Editing a minibinder against a bacterial L,D-transpeptidase domain

A valine in the middle of a run of three, on a loop of the target, lay at the heart of this site, surrounded by charged and polar side chains. The target was a bacterial L,D-TPase catalytic domain-containing protein, and the binder was a helical miniprotein of 94 residues. All structures and outcomes here were computational predictions, not assay results.

Target sequence: MLWSELYNLVLDKLPGTSLLMDQRPFIYIDTRKQLLHWIDIDQAGNKTYSVSTASNGLGNRIDSCKTPIGIHCIKQKIGAGEPLGMVFSARQATGRVSNKTDNREEDEITSRILWLDGMEQGFNKGGDHDSSSRYIYIHGTSDEKRIGESVSAGCIRMKNTDVIDLFDQVVVNDVVIIQ

Starting binder: SDEIAALGLTTEQLRALIRLLDRIFKILDRIYQALRDGADAVEAQMGDGDDELEFLYNIYELAMKIVYQFIQFVRRLRRQARRQLRAQEEAEAQ

Predicted complex (target, then binder):
């Protein structure tokens, strides 16, 4: 999909956004292909990363274990300056770096957290379908071998180097589109 | 037009400019997050119908818009500097 087509889609859902006027970069997550695109107006800065979204598919309801869809933004960035593989619990760095030498893999939230907020009231924001209160993140994972497969419980998992690279590109309130 | 290309910078100068722009971006990102945190704290208390809190929230929101626009400006300059550096490095490799 062309950048201009994605931009017009966002404008139709959020009239009056400055995204079109400023041509700001944004995140587009293609759950069918399990790809996350960082899209910039000049295209020279465009980046594509493999992701893992929910095995249960797409859905906005609380407790569905599905990846929410629609227009979101970055609510909060957590983990700046932490080493690659730093394990997080309840959005706090634990002080332990994930060990990947074990064949037994327990998924852990690692490296960086981008906490998402829905921007579409009544669809992915508010009530029992509120992405923020569901703790939907883009985050690093201790289970990098399965990136590219739909194996999460709702969050968007990334390889640790990729999420660190993305984290350094984005700011709070940057737009995230999930489809 | 590309403001960075017009400056005629050397590859070393472009690398220095990119490092400076990266530092500025990180500072602005921290400022923006602090403003967002402040705005969120005010919004959480506005259920009391306090006109002073509504005014304070609007000030935070205005400041956030200004800082966010400056972030986009820094992103544009950094983008240009990186593009120019790549072009000059490719030319030097020939």
């Amino acid at each position: 999909m062309l950048w201009s087509e994605l931009y017009n889609l966002v404008l139709d859902k959020l009239p009056g956004t400055s995204l079109l006027m400023d041509q700001r970069p944004f995140i587009y997550i293609d759950t069918r292909k399990q790809l996350l695109h960082w899209i910039d107006i000049d295209q020279a800065g465009n980046k594509t990363y493999s992701v893992s979204t929910a095995s249960n598919g797409l859905g906005n309801r609380i407790d569905s274990c599905k990846t929410p869809i629609g227009i979101h933004c970055i609510k909060q960035k957590i983990g700046a300056g932490e080493p690659l593989g730093m394990v997080f619990s309840a959005r706090q760095a634990t002080g332990r770096v994930s060990n990947k030498t074990d064949n037994r893999e327990e998924d852990e939230i690692t490296s960086r957290i981008l906490w998402l907020d829905g921007m579409e009231q009544g669809f992915n924001k508010g009530g029992d379908h509120d992405s923020s209160s569901r703790y939907i993140y883009i985050h690093g994972t201790s289970d990098e071998k399965r990136i590219g497969e739909s194996v999460s419980a709702g969050c968007i998992r990334m390889k640790n180097t990729d999420v660190i690279d993305l984290f350094d590109q984005v700011v709070v309130n940057d737009v995230v589109i999930i489809q | 037009s590309d403001e960075i290309a017009a400056l005629g910078l050397t590859t070393e100068q472009l690398r220095a400019l990119i490092r400076l722009l990266d530092r500025i971006f990180k500072i602005l990102d921290r400022i923006y997050q602090a403003l967002r945190d402040g705005a969120d704290a005010v919004e959480a208390q506005m259920g009391d119908g306090d006109d002073e809190l509504e005014f304070l929230y609007n000030i935070y929101e205005l400041a956030m818009k200004i800082v966010y626009q400056f972030i986009q400006f820094v992103r544009r300059l950094r983008r240009q500097a990186r593009r120019q550096l790549r072009a000059q490095e490719e030319a030097e490799a020939q």

That valine was the target's Val171. In the starting model, the binder's Phe25 and Asp29 on helix 2 and Tyr68 and Ile71 on helix 3 gathered around it. Farther along helix 3, binder arginines paired with target aspartates. Every edit below was made to the binder, starting from the best design so far.

Design 1. Arginine 36 to glutamate and arginine 86 to lysine left the predicted complex about as stable as before. Both positions only grazed the target, before and after, which may explain why even a charge reversal at 36 was tolerated. The binder's Lys26 gained a salt bridge to the target's Asp168, while its Tyr68 lost a hydrogen bond to the target's Asp174. The starting binder remained the best design so far.

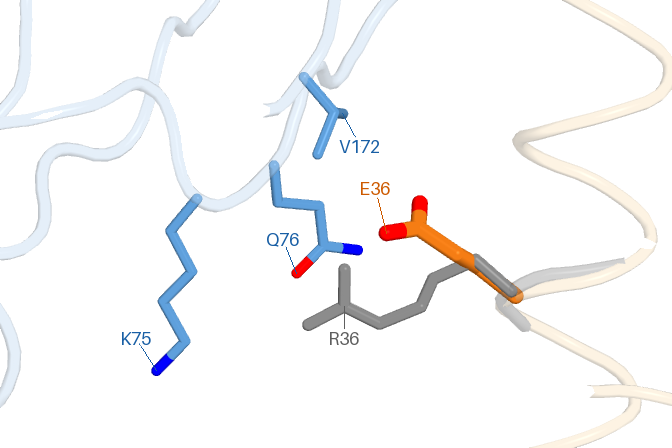
Arginine 36 to glutamate near the target's Lys75, Gln76 and Val172, with the old binder laid onto the new pose (old side chain gray, new orange, target residues blue). The close-ups each come from a single predicted structure, whose polar contacts are dashed; the text counts only contacts that most of the models share.

Design 2. With aspartate 29 to glutamate and glutamine 72 to serine, the binder was predicted to bind far less strongly, and no reliable pose emerged. Asp29 had formed a salt bridge with the target's Lys77 while resting against Val171, and Gln72 had lain against the target's Arg24. Glutamate kept the charge but may have been too long, or serine too short to reach. Neither edit was kept.

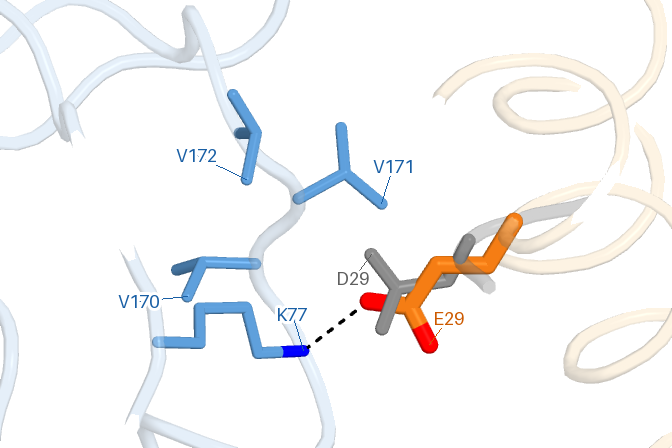
Aspartate 29 to glutamate beside the target's Lys77 and Val170 to Val172.

Design 3. Predicted affinity after isoleucine 71 to lysine and arginine 75 to phenylalanine was greatly reduced, and the binder could not be placed with confidence. Lysine put a charge where Ile71 had met the hydrophobic Val171. Arg75 had touched the target's Pro25 and Trp38, hydrogen bonded to its Gln169 backbone and paired with its Asp174. Phenylalanine could make neither polar interaction, so either edit might have been responsible.

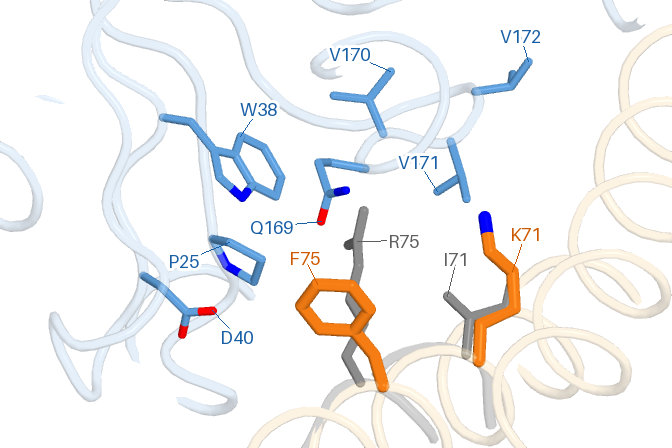
Isoleucine 71 to lysine and arginine 75 to phenylalanine, laid onto the earlier pose near the target's Pro25, Trp38, Gln169 and Val171.

Design 4. Glutamine 72 to asparagine and arginine 75 to glutamine sharply destabilized the modelled complex, leaving its geometry uncertain. Both edits shortened polar side chains on helix 3. Asparagine may have fallen short of the target's Arg24, and glutamine, although able to hydrogen bond, lacked the charge for a salt bridge with Asp174. The pair was discarded.

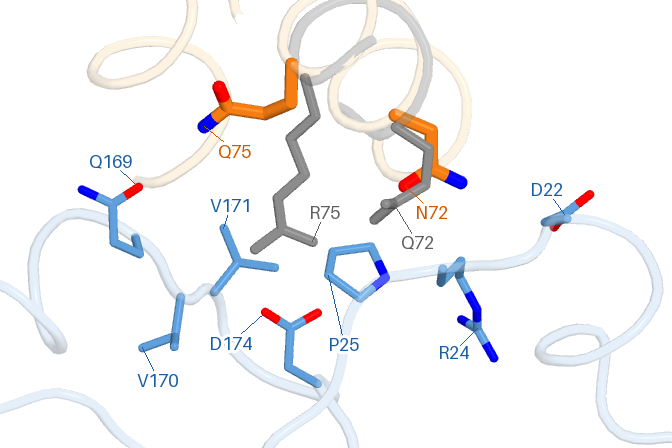
Glutamine 72 to asparagine and arginine 75 to glutamine, laid onto the earlier pose near the target's Arg24, Gln169 and Asp174.

Design 5. Bearing aspartate 29 to lysine and arginine 82 to glutamine, the binder was expected to bind much more weakly, with no dependable pose. Arg82 had only brushed the target's Gln169, so suspicion fell mainly on position 29, where a positive charge replaced the acidic partner of the target's Lys77.

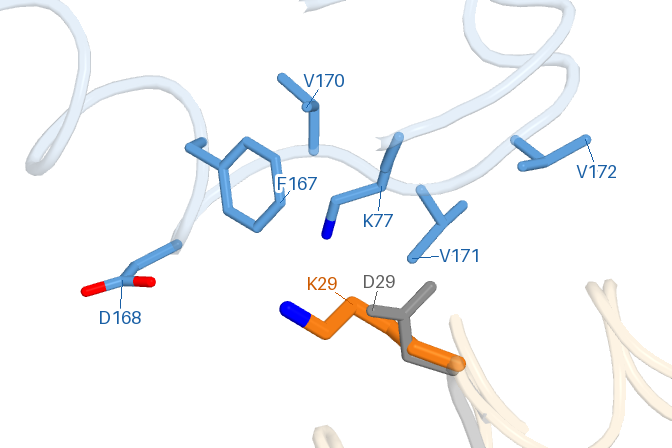
Aspartate 29 to lysine, laid onto the earlier pose near the target's Lys77, Asp168 and Val171.

Design 6. Computed affinity after asparagine 58 to aspartate and methionine 64 to glutamine improved. Neither helix 3 position touched the target consistently, before or after. The binder's Arg79 gained a hydrogen bond to the target's Gln23 backbone but lost its salt bridge to Asp42, and Tyr68 and Arg75 also gave up contacts. These changes did not explain the gain. Both edits were carried forward in the new best design so far.

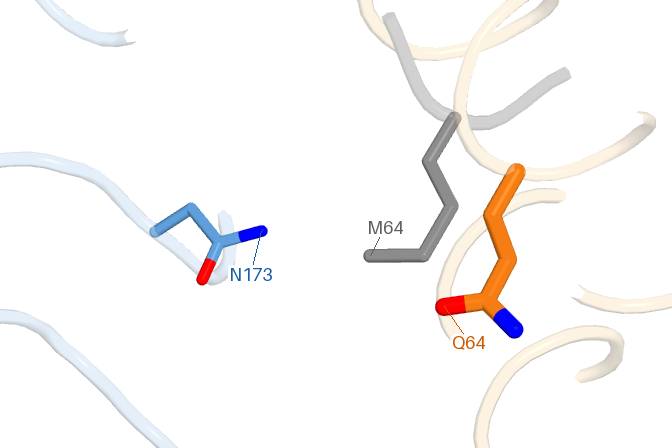
Methionine 64 to glutamine, shown with the target's Asn173.

Design 7. Glutamate 12 to aspartate and lysine 26 to alanine left the modelled stability of the complex essentially unchanged. Both sat on helix 2 without lasting target contact in either form. The bridge from Lys26 to Asp168 seen in design 1 was therefore probably dispensable. Design 6 remained the best design so far.

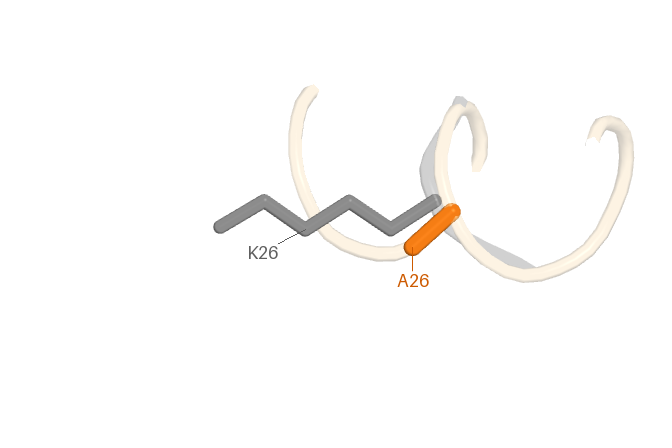
Lysine 26 to alanine, with no target residue close enough to draw.

Design 8. Carrying phenylalanine 25 to isoleucine and tyrosine 32 to leucine, the binder was predicted to bind far less strongly and found no convincing pose. Phe25 had rested on the target's Gln169 and Val171, while Tyr32 had covered Val172 and hydrogen bonded to Asn173. Two aromatic rings left helix 2 at once, so this design alone could not show which loss mattered.

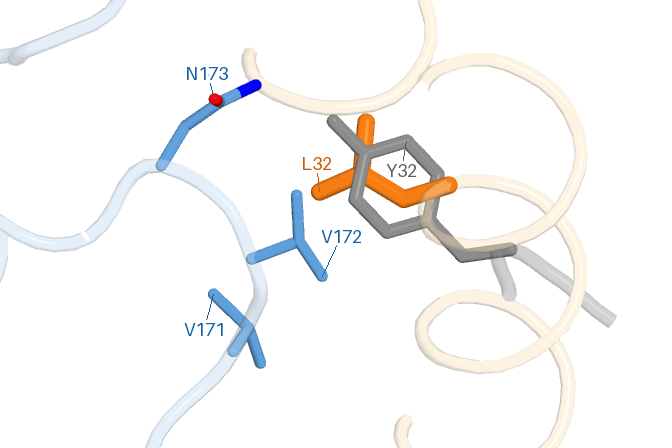
Tyrosine 32 to leucine beside the target's Val171, Val172 and Asn173.

Design 9. Predicted affinity after glutamine 72 to glutamate and arginine 79 to glutamate fell steeply, and the pose became unreliable. Gln72 had touched the target's Asp22 and Arg24. Arg79 had paired with its Asp40, bonded to the Gln23 backbone and lain against Ile41 and Asp42. Adding negative charges beside these aspartates probably replaced attraction with repulsion.

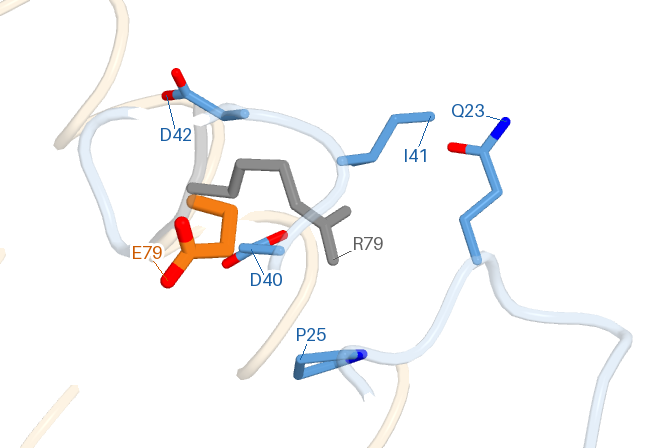
Arginine 79 to glutamate, laid onto the earlier pose near the target's Gln23, Asp40 and Asp42.

Design 10. Arginine 75 to leucine and arginine 86 to glutamine strongly destabilized the predicted complex, with no trustworthy placement of the binder. Leucine might still have packed against the target's Pro25, but offered nothing to Asp174 or the Gln169 backbone. In the best design so far, Arg86 formed a salt bridge with the target's Asp42, so the two edits removed charge pairing at separate places.

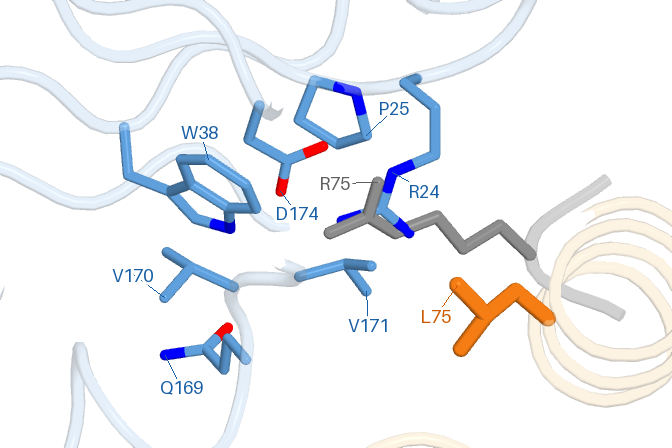
Arginine 75 to leucine near the target's Pro25, Trp38, Gln169 and Asp174.

Design 11. With glutamine 72 to phenylalanine and arginine 79 to tyrosine, the binder was expected to bind less strongly. The pose shifted, and Phe72 met the target's Gln23 instead of Asp22 and Arg24. Tyr79 lay against the target's Ala44 and Gly45 and hydrogen bonded to their backbone. The rings found new partners, but these apparently did not make up for the old contacts, including the Asp40 salt bridge. Design 6 stayed ahead.

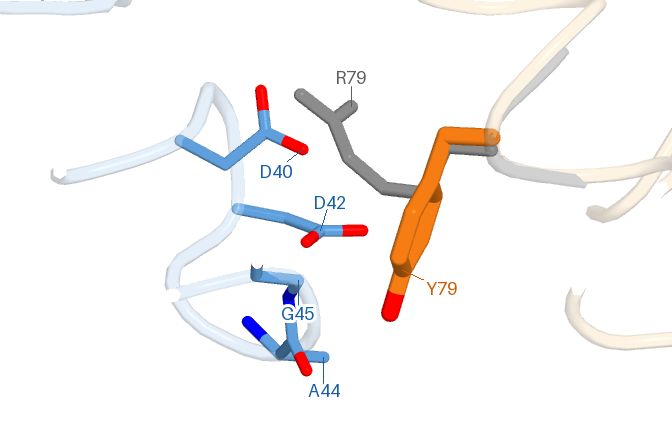
Arginine 79 to tyrosine near the target's Asp40, Asp42, Ala44 and Gly45, with the old binder laid onto the new pose.

Design 12. Computed affinity after phenylalanine 25 to valine and glutamine 33 to methionine was much reduced, and no pose was well supported. Gln33 had lain against the target's Lys77, and methionine removed its polar tip. As in design 8, a smaller branched side chain replaced Phe25, suggesting that the ring was needed to cover Val171.

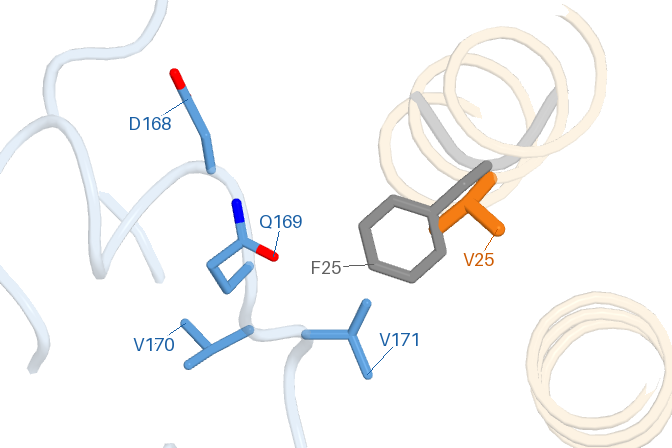
Phenylalanine 25 to valine, laid onto the earlier pose near the target's Asp168 to Val171.

Design 13. Tyrosine 32 to leucine and glutamine 88 to asparagine greatly stabilized the modelled complex. Leu32 gave up the tyrosine's hydrogen bond to the target's Asn173 but touched Val171 as well as Val172, a good hydrophobic match. The binder's Gln33 also reached Val172, and its Arg36 gained a salt bridge to the target's Asp117. Position 88 stayed clear of the target, making leucine the likelier cause, although it was never tested alone. In hindsight, design 8 probably suffered from losing Phe25. Both edits were kept in the new best design so far.

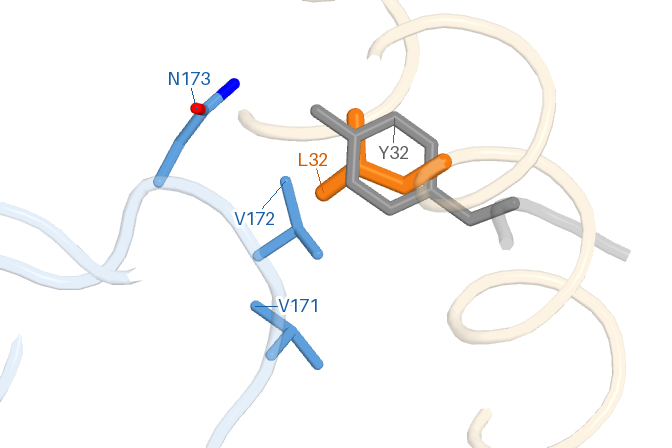
Tyrosine 32 to leucine with the target's Val171, Val172 and Asn173.

Design 14. Bearing leucine 32 to phenylalanine and glutamine 64 to threonine, the binder was predicted to bind much less strongly. The pose moved, with Phe32 keeping the target's Val172 but losing Val171, and the binder's Asp29 and Gln33 also lost their valine contacts. Gln64 had come to hydrogen bond with the target's Asn173 in design 13, whereas the shorter threonine made no lasting contact. Either ring bulk or lost reach could have been responsible.

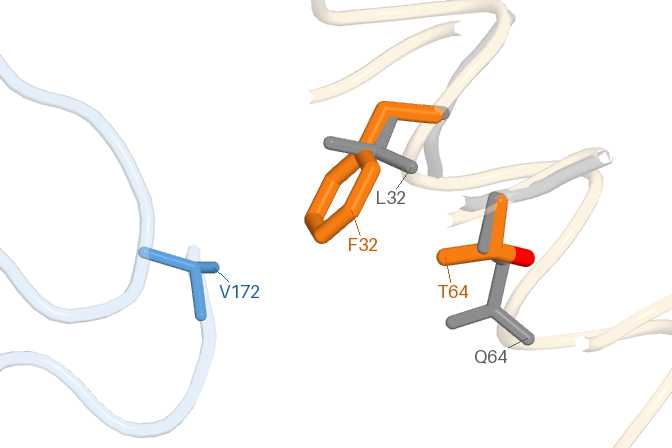
Leucine 32 to phenylalanine and glutamine 64 to threonine with the target's Val172, the old binder laid onto the new pose.

Design 15. Expected affinity after phenylalanine 25 to tryptophan and aspartate 29 to leucine dropped sharply, without a credible pose. Both original residues had touched the target's Val171. Tryptophan may have crowded it, while leucine could not replace the salt bridge to Lys77. Adding hydrophobic bulk was evidently not enough.

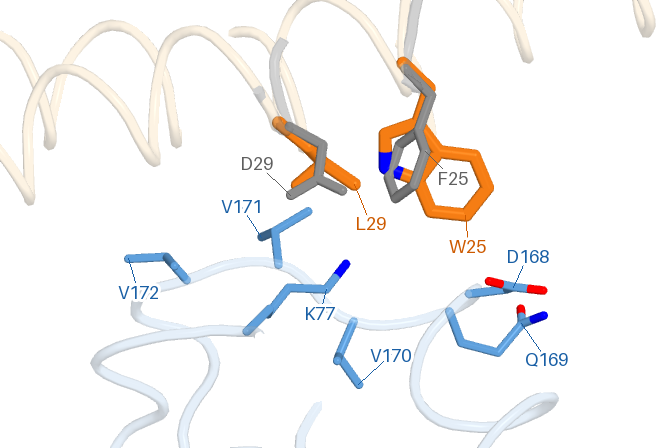
Phenylalanine 25 to tryptophan and aspartate 29 to leucine, laid onto the earlier pose near the target's Lys77 and Val171.

Design 16. Glutamine 64 to serine and tyrosine 68 to glutamate severely destabilized the predicted complex, leaving the binder's position unresolved. Serine was probably too short to reach the target's Asn173. Tyr68 had spanned the target's Arg24, Val171, Asn173 and Asp174, hydrogen bonding to the last. Glutamate removed that broad ring and likely put like charges together at Asp174.

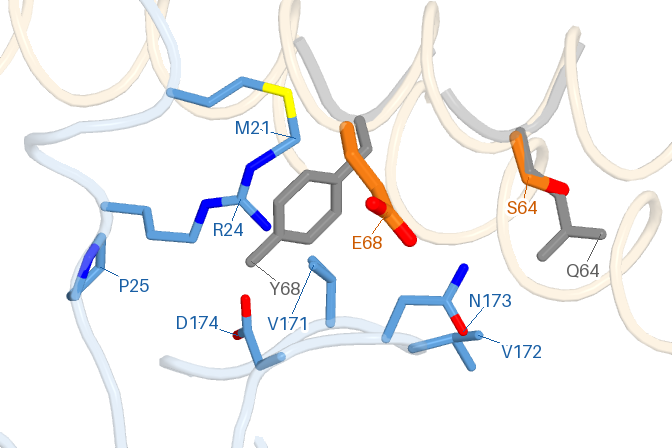
Glutamine 64 to serine and tyrosine 68 to glutamate, laid onto the earlier pose near the target's Arg24, Val171, Asn173 and Asp174.

Design 13 was the best overall, with a confidently modelled interface and far stronger predicted binding than the start. It carried tyrosine 32 to leucine, asparagine 58 to aspartate, methionine 64 to glutamine and glutamine 88 to asparagine.

Final binder: SDEIAALGLTTEQLRALIRLLDRIFKILDRILQALRDGADAVEAQMGDGDDELEFLYDIYELAQKIVYQFIQFVRRLRRQARRQLRANEEAEAQ

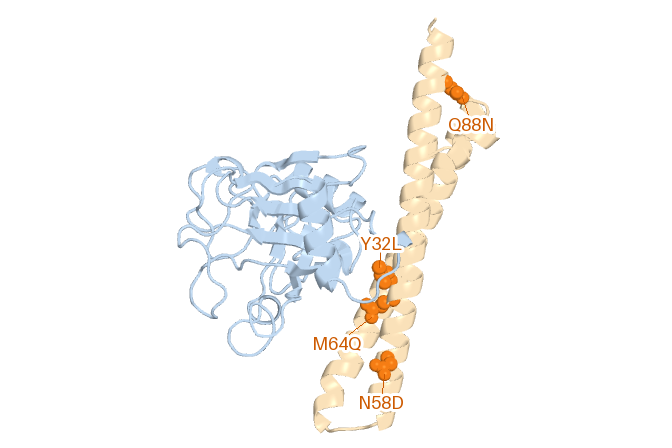
The whole final complex, with the target pale blue, the binder pale orange and side chains that differ from the start as orange spheres.

Because edits came in pairs, the preferences at single positions remained inferences. The predictions favored a closely fitted hydrophobic cover over the target's Val171 and Val172, supplied by the binder's Phe25, Leu32, Tyr68 and Ile71. Around it they favored matched charges: the binder's Asp29 for the target's Lys77, Arg75 for Asp174 and the Gln169 backbone, and Arg79 for Asp40. Glutamines at binder positions 64 and 72 had the reach for the target's Asn173 and Arg24.

The predictions argued against resizing Phe25, replacing Asp29 even with glutamate, returning a ring to position 32, shortening those glutamines, putting charge at 68 or 71, or removing the positive charge at 75 or 79.